Refining a nanobody against a MarR family regulator

Our target was a MarR family winged helix-turn-helix transcriptional regulator from Bacillales.

Target sequence: MNPFDKYISTLLNQANTKIHTAVKNKIAPYQLAPEQSLILFVLRLEDGLTQKEIGELLGKDKANIARMAANLEEKGFIRREQDPESRRNLKLYLTPTGSKVYEEAYSVFEEYDALISNRLTPEELKQLKILLLKLMDF

Starting nanobody, numbered sequentially along the chain: QVQLVETGGGLVQAGGSLRLSCATSGFRLSLFVGGWYRQAPGKERELVASISIDDETIYADSVKGRFTISRDNAKNTISLEMNSLKPDDTAVYYCNIVFVFGNGRSNWGQGTQVTVSS

All the structures and outcomes here were computed, and none was measured in an experiment.

The first candidate carried two replacements, L31F in CDR1 and V98K in CDR3. The leucine rested against target L45 and L57, while the valine only grazed target M136. Predicted affinity rose, and both replacements were carried forward. F31 kept the leucine's partners and added target V42, E46 and L49, while K98 lay along target L133 and M136 and formed a salt bridge with D137. Broader packing, the new charge pair or both may have helped.

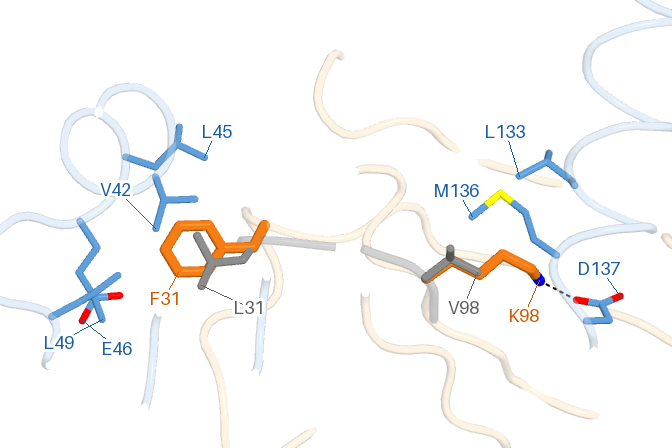
L31F and V98K near target V42, L45, E46, L49, L133, M136 and D137, with old side chains gray, new ones orange and target residues blue. Here and below, any dashes link polar atoms that lie close in one sampled model; the text counts only contacts that most of the models share.

Next came N103Y in CDR3, where the asparagine lightly touched target L58 and G59. The calculation disfavored it. The tyrosine settled against target L58, but binder F31, F32 and V100 each lost a contact, so the ring may have been accommodated at the expense of packing elsewhere.

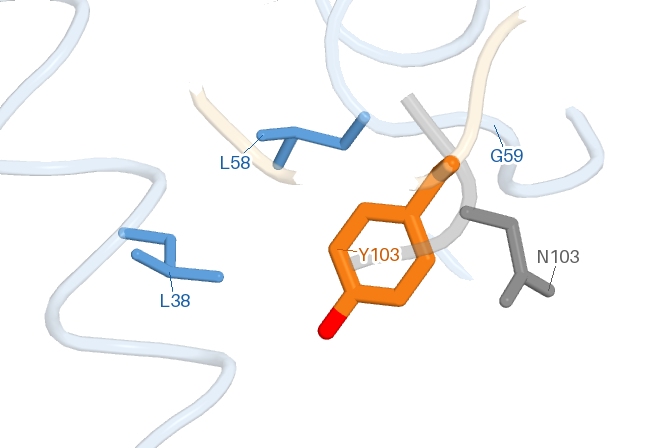
N103Y beside target L38, L58 and G59.

The third candidate paired F32S in CDR1 with S106Q in CDR3. F32 leaned on target L57, and S106 had no regular partner. The modelled interaction got much weaker. S32 made no lasting contact and binder F99 lost target L58, although Q106 hydrogen bonded to the backbone of target M136. Removing a ring from a hydrophobic patch is a plausible cause, but the two replacements were not separated.

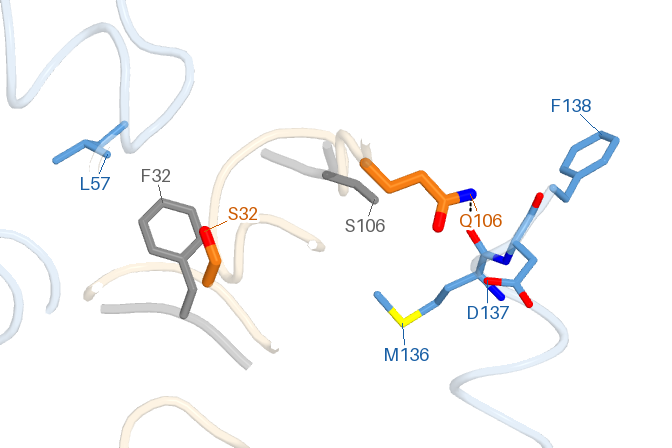
F32S and S106Q with target L57, M136, D137 and F138.

G102V then put a side chain on a CDR3 glycine that brushed target L38 and L58. Predicted affinity fell. The valine packed against target L58, while binder V100 lost target M136. Perhaps this part of the loop needs the small size or backbone freedom of glycine.

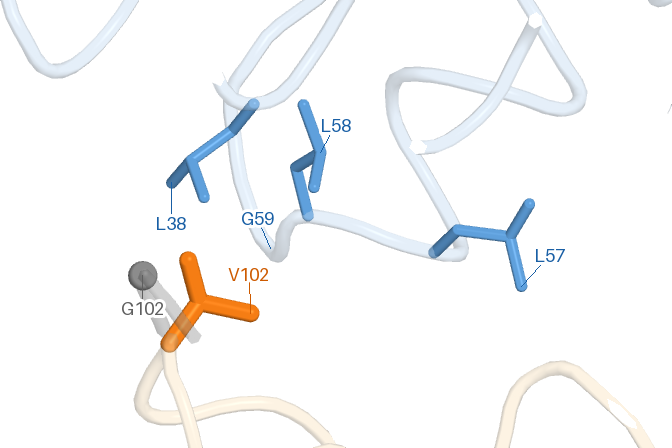
G102V among target L38, L57, L58 and G59.

The fifth candidate introduced S30W in CDR1 and S50W in CDR2, whose serines just reached target L45 and L133, respectively. The pair was computed to be unfavorable. W30 only skimmed target L45 and E46. W50 packed against target L133, while binder K98 lost both that residue and its salt bridge to target D137, which suggests that the tryptophan crowded the lysine.

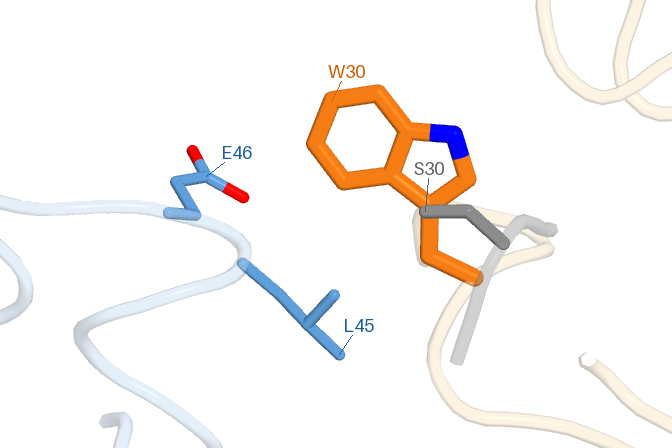
S30W next to target L45 and E46.

The best design so far, still the first candidate, next received Y59N in CDR2 and R105L in CDR3. The tyrosine had marginal contact with target K126, as did the arginine with target E56. This combination was predicted to strengthen binding and became the best design so far. L105 nestled against target E56 and L57, with a hydrogen bond between its backbone and that of L57, and binder F99 gained target F41 and V42. N59 stayed peripheral, so the leucine looks the likelier contributor, though neither was tried alone.

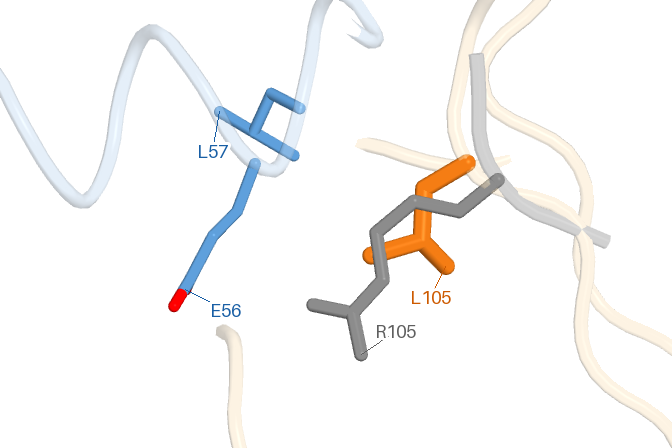
R105L alongside target E56 and L57.

On that new base came F32L and G104I. The phenylalanine touched target L57, and the CDR3 glycine skirted target L57, L58 and G59. Predicted affinity fell sharply. L32 now met target F41, I104 lay loosely by target M136, and binder L105 lost its backbone hydrogen bond. Such different neighbors suggest that the binder had shifted on the target, and either replacement could have caused that.

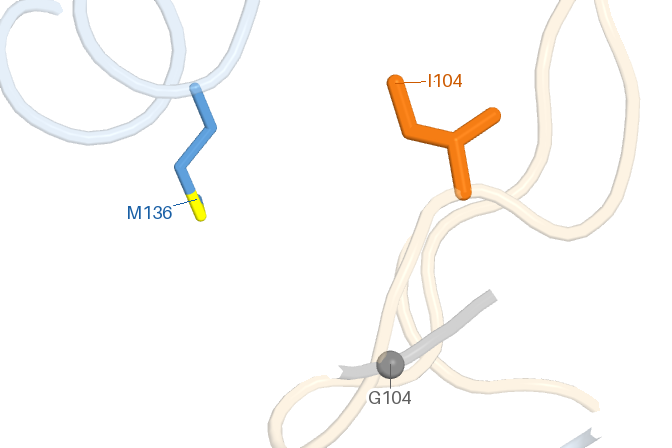
G104I near target M136, with the old binder laid onto the new pose.

The eighth candidate combined R28K in CDR1 with K98F. R28 had a salt bridge to target E46, and K98 had one to target D137 while also touching M136. The modelled interaction got weaker. K28 still touched target E46, and F98 covered target L133 and M136, but both salt bridges were gone, as was a backbone bond from binder N103 to target L58. Extra hydrophobic contact apparently could not repay those losses.

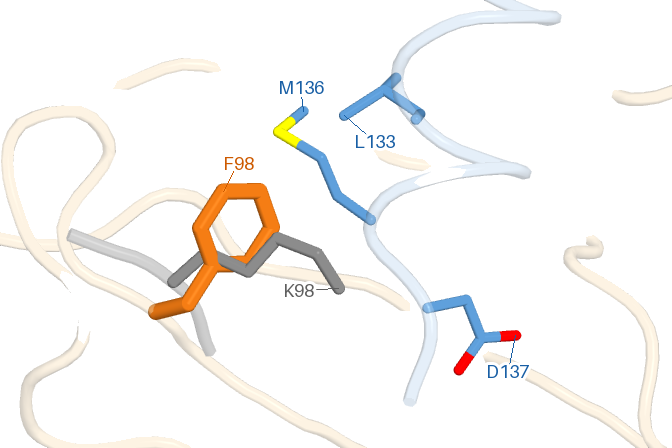
K98F facing target L133, M136 and D137.

F27Y and F99Y each added a hydroxyl to a ring. F27 in CDR1 lay against target E53 and L57, and F99 in CDR3 sat among target F41, V42, L57 and L58. The pair was predicted to weaken binding. Y27 had no stable contact, Y99 kept only target L57, and binder N103 and L105 lost backbone bonds to the target. A hydroxyl is costly to bury among nonpolar side chains, which may explain the retreat at position 99, although position 27 could share the blame.

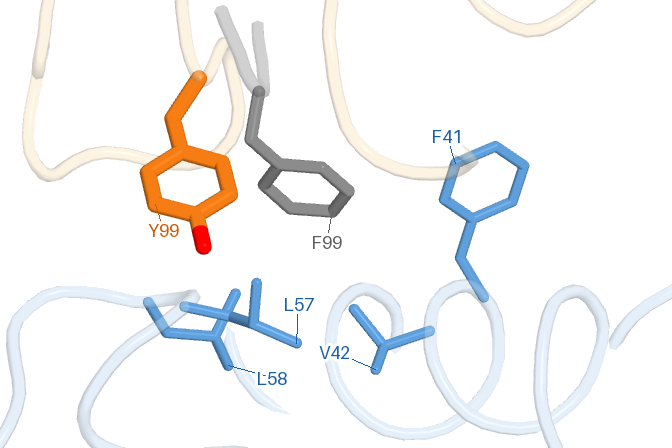
F99Y with target F41, V42, L57 and L58.

N103Y then returned in a different setting, since the asparagine's backbone now hydrogen bonded to those of target L58 and G59. Again predicted affinity fell. Y103 kept only the bond to target L58, binder L105 lost its hold on target L57, and binder F99 lost target F41. In both settings, the bulky ring seemed to disturb contacts beyond its own.

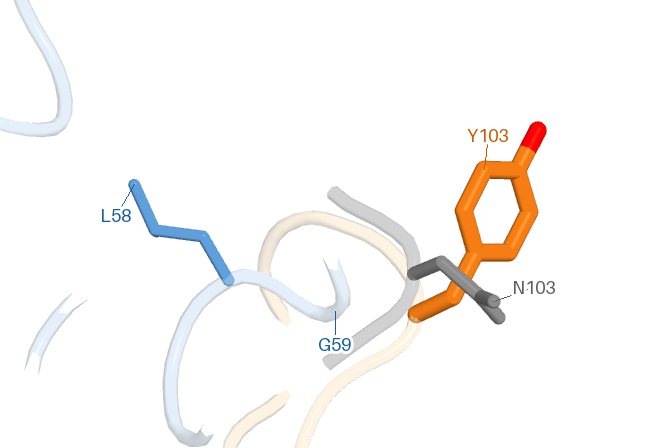
N103Y next to target L58 and G59.

The eleventh candidate carried F27K and F99W, replacing the ring beside target E53 and L57 and the ring amid target F41, V42, L57 and L58. Predicted affinity was essentially unchanged, and the pair was not kept. K27 found no steady partner, while W99 touched target V42 and L57 and hydrogen bonded to the latter's backbone. New salt bridges, from binder R28 to target E53 and from binder E44 to target K134, may have helped offset the lost packing.

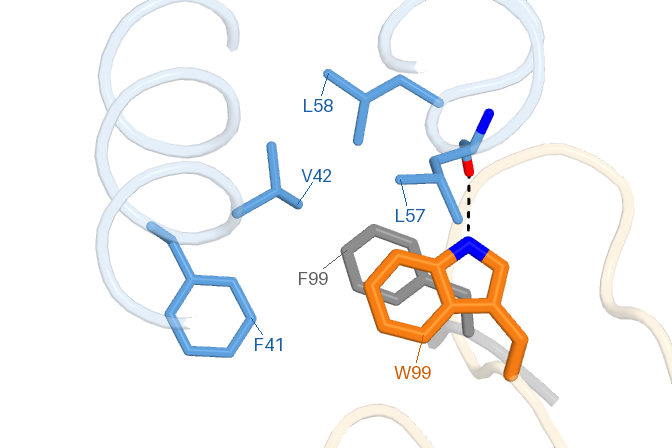
F99W among target F41, V42, L57 and L58.

G102I revisited the glycine at the edge of target L38 and L58. It was disfavored by the calculation. The isoleucine reached target E35, L38 and K60, but binder N103 lost its backbone bond to target L58. As with valine, a branched side chain gained contacts of its own and probably cost the loop its fit.

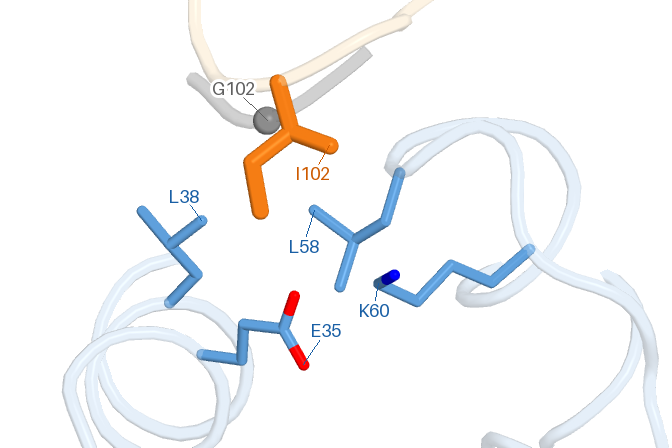
G102I near target E35, L38, L58 and K60.

The thirteenth candidate joined K98N to F99L. The lysine engaged target M136 and D137, and the phenylalanine spanned target F41, V42, L57 and L58. The result was computed to be strongly unfavorable. The binder could not be placed reliably on the target, so there were no trustworthy new contacts to explain it.

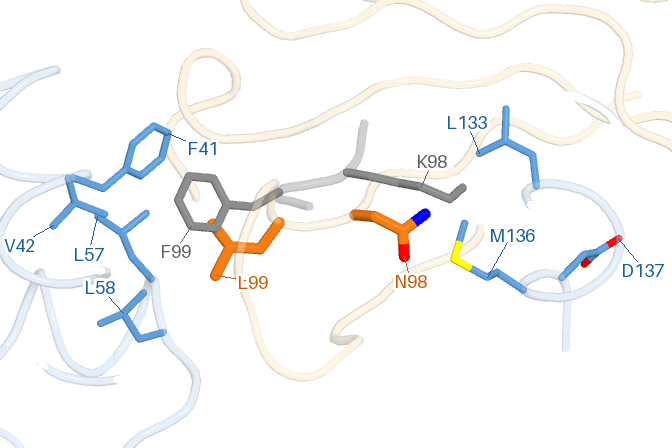
K98N and F99L with target F41, V42, L57, L58, L133, M136 and D137.

F101G removed a CDR3 ring that rested on target L38 and F41. The modelled interaction got stronger, making this the best design so far. The glycine scarcely reached target L38 and L58, but binder F31 regained target V42 and binder I53 regained target F41. Removing the ring may have let those side chains settle closer to the target.

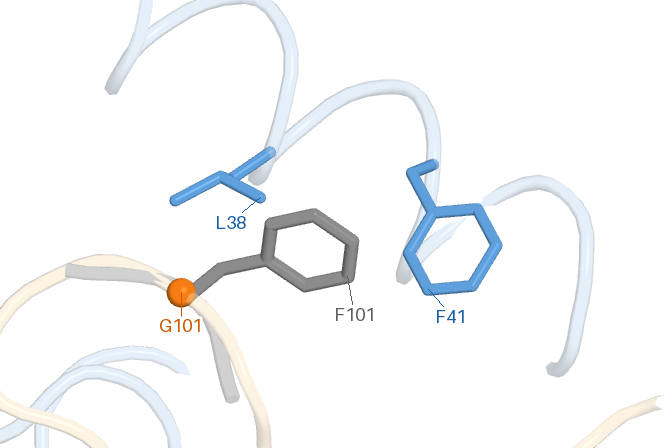
F101G beside target L38 and F41.

With that glycine in place, F99L was tried alone, again replacing the ring that contacted target F41, V42, L57 and L58. Predicted affinity fell steeply. The leucine held target L57 and L58 but not F41 or V42, and binder N103 lost its backbone bond to target L58. Leucine is hydrophobic too, but it seems too small to span this patch.

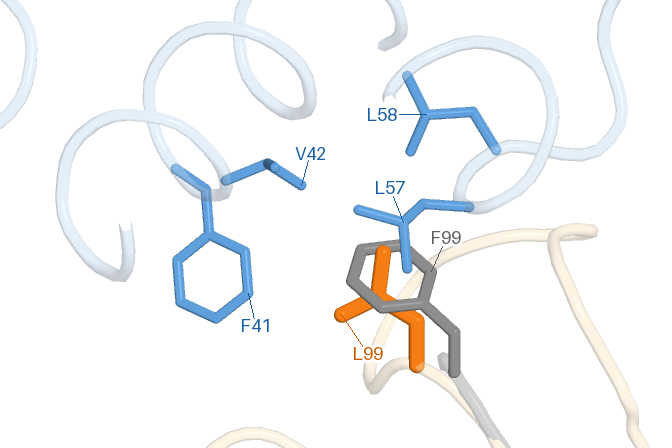
F99L facing target F41, V42, L57 and L58.

Another candidate combined F31L with N103G. F31 touched target V42, L45, E46, L49 and L57, while N103 bonded to the backbone of target L58 and lay against G59. The calculation strongly disfavored the pair. G103 kept the bond but not the packing, L31 lost target L57, and binder F27 came away from target E53, E56 and L57. The ring at position 31 may help seat CDR1, though the new glycine could also have mattered.

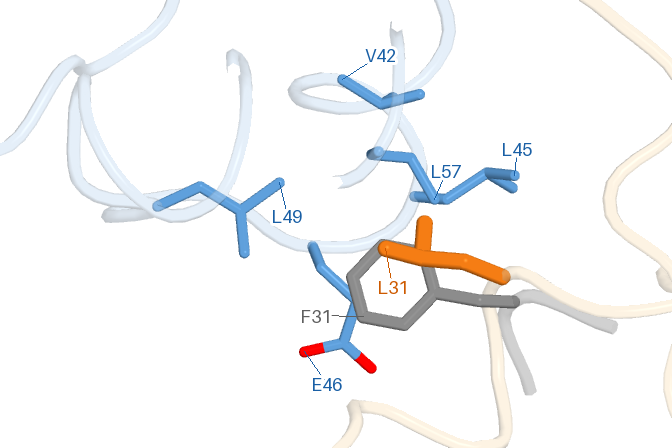
F31L with target V42, L45, E46, L49 and L57.

The best design overall was therefore the fourteenth candidate, carrying L31F, Y59N, V98K, F101G and R105L. Its predicted affinity was far above that of the starting nanobody, and its interface was modelled with confidence.

Final sequence: QVQLVETGGGLVQAGGSLRLSCATSGFRLSFFVGGWYRQAPGKERELVASISIDDETINADSVKGRFTISRDNAKNTISLEMNSLKPDDTAVYYCNIKFVGGNGLSNWGQGTQVTVSS

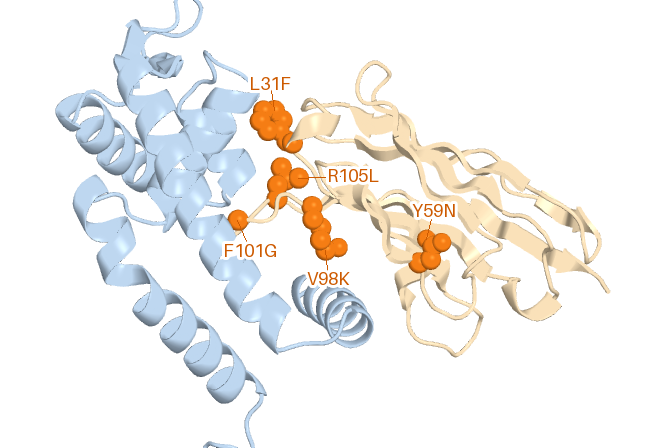
The whole final complex, with the target pale blue, the binder pale orange and the side chains that differ from the start as orange spheres.

So what does this target want from a binder? The predictions favor aromatic side chains over the hydrophobic surface formed by target F41, V42, L45, L49, L57 and L58. The clearest case was binder position 99, where phenylalanine was much preferred to leucine, a pair including tryptophan was tolerated, and a pair including tyrosine was disfavored. Phenylalanines at binder positions 31 and 32 also look valuable, although that evidence came from paired replacements.

Around this core, the favored designs had binder R28 and K98 forming salt bridges with target E46 and D137, and binder L47 and I58 covering target I130. Their CDR3 ran backbone to backbone along target L57 and L58, with asparagine at binder position 103 and leucine at 105. The predictions favor glycine at binder positions 101 and 102, and argue against branched side chains at 102, tyrosine at 103, tryptophans at 30 and 50 together, and giving up both salt bridges. A replacement that added contacts of its own was often disfavored when other residues lost theirs.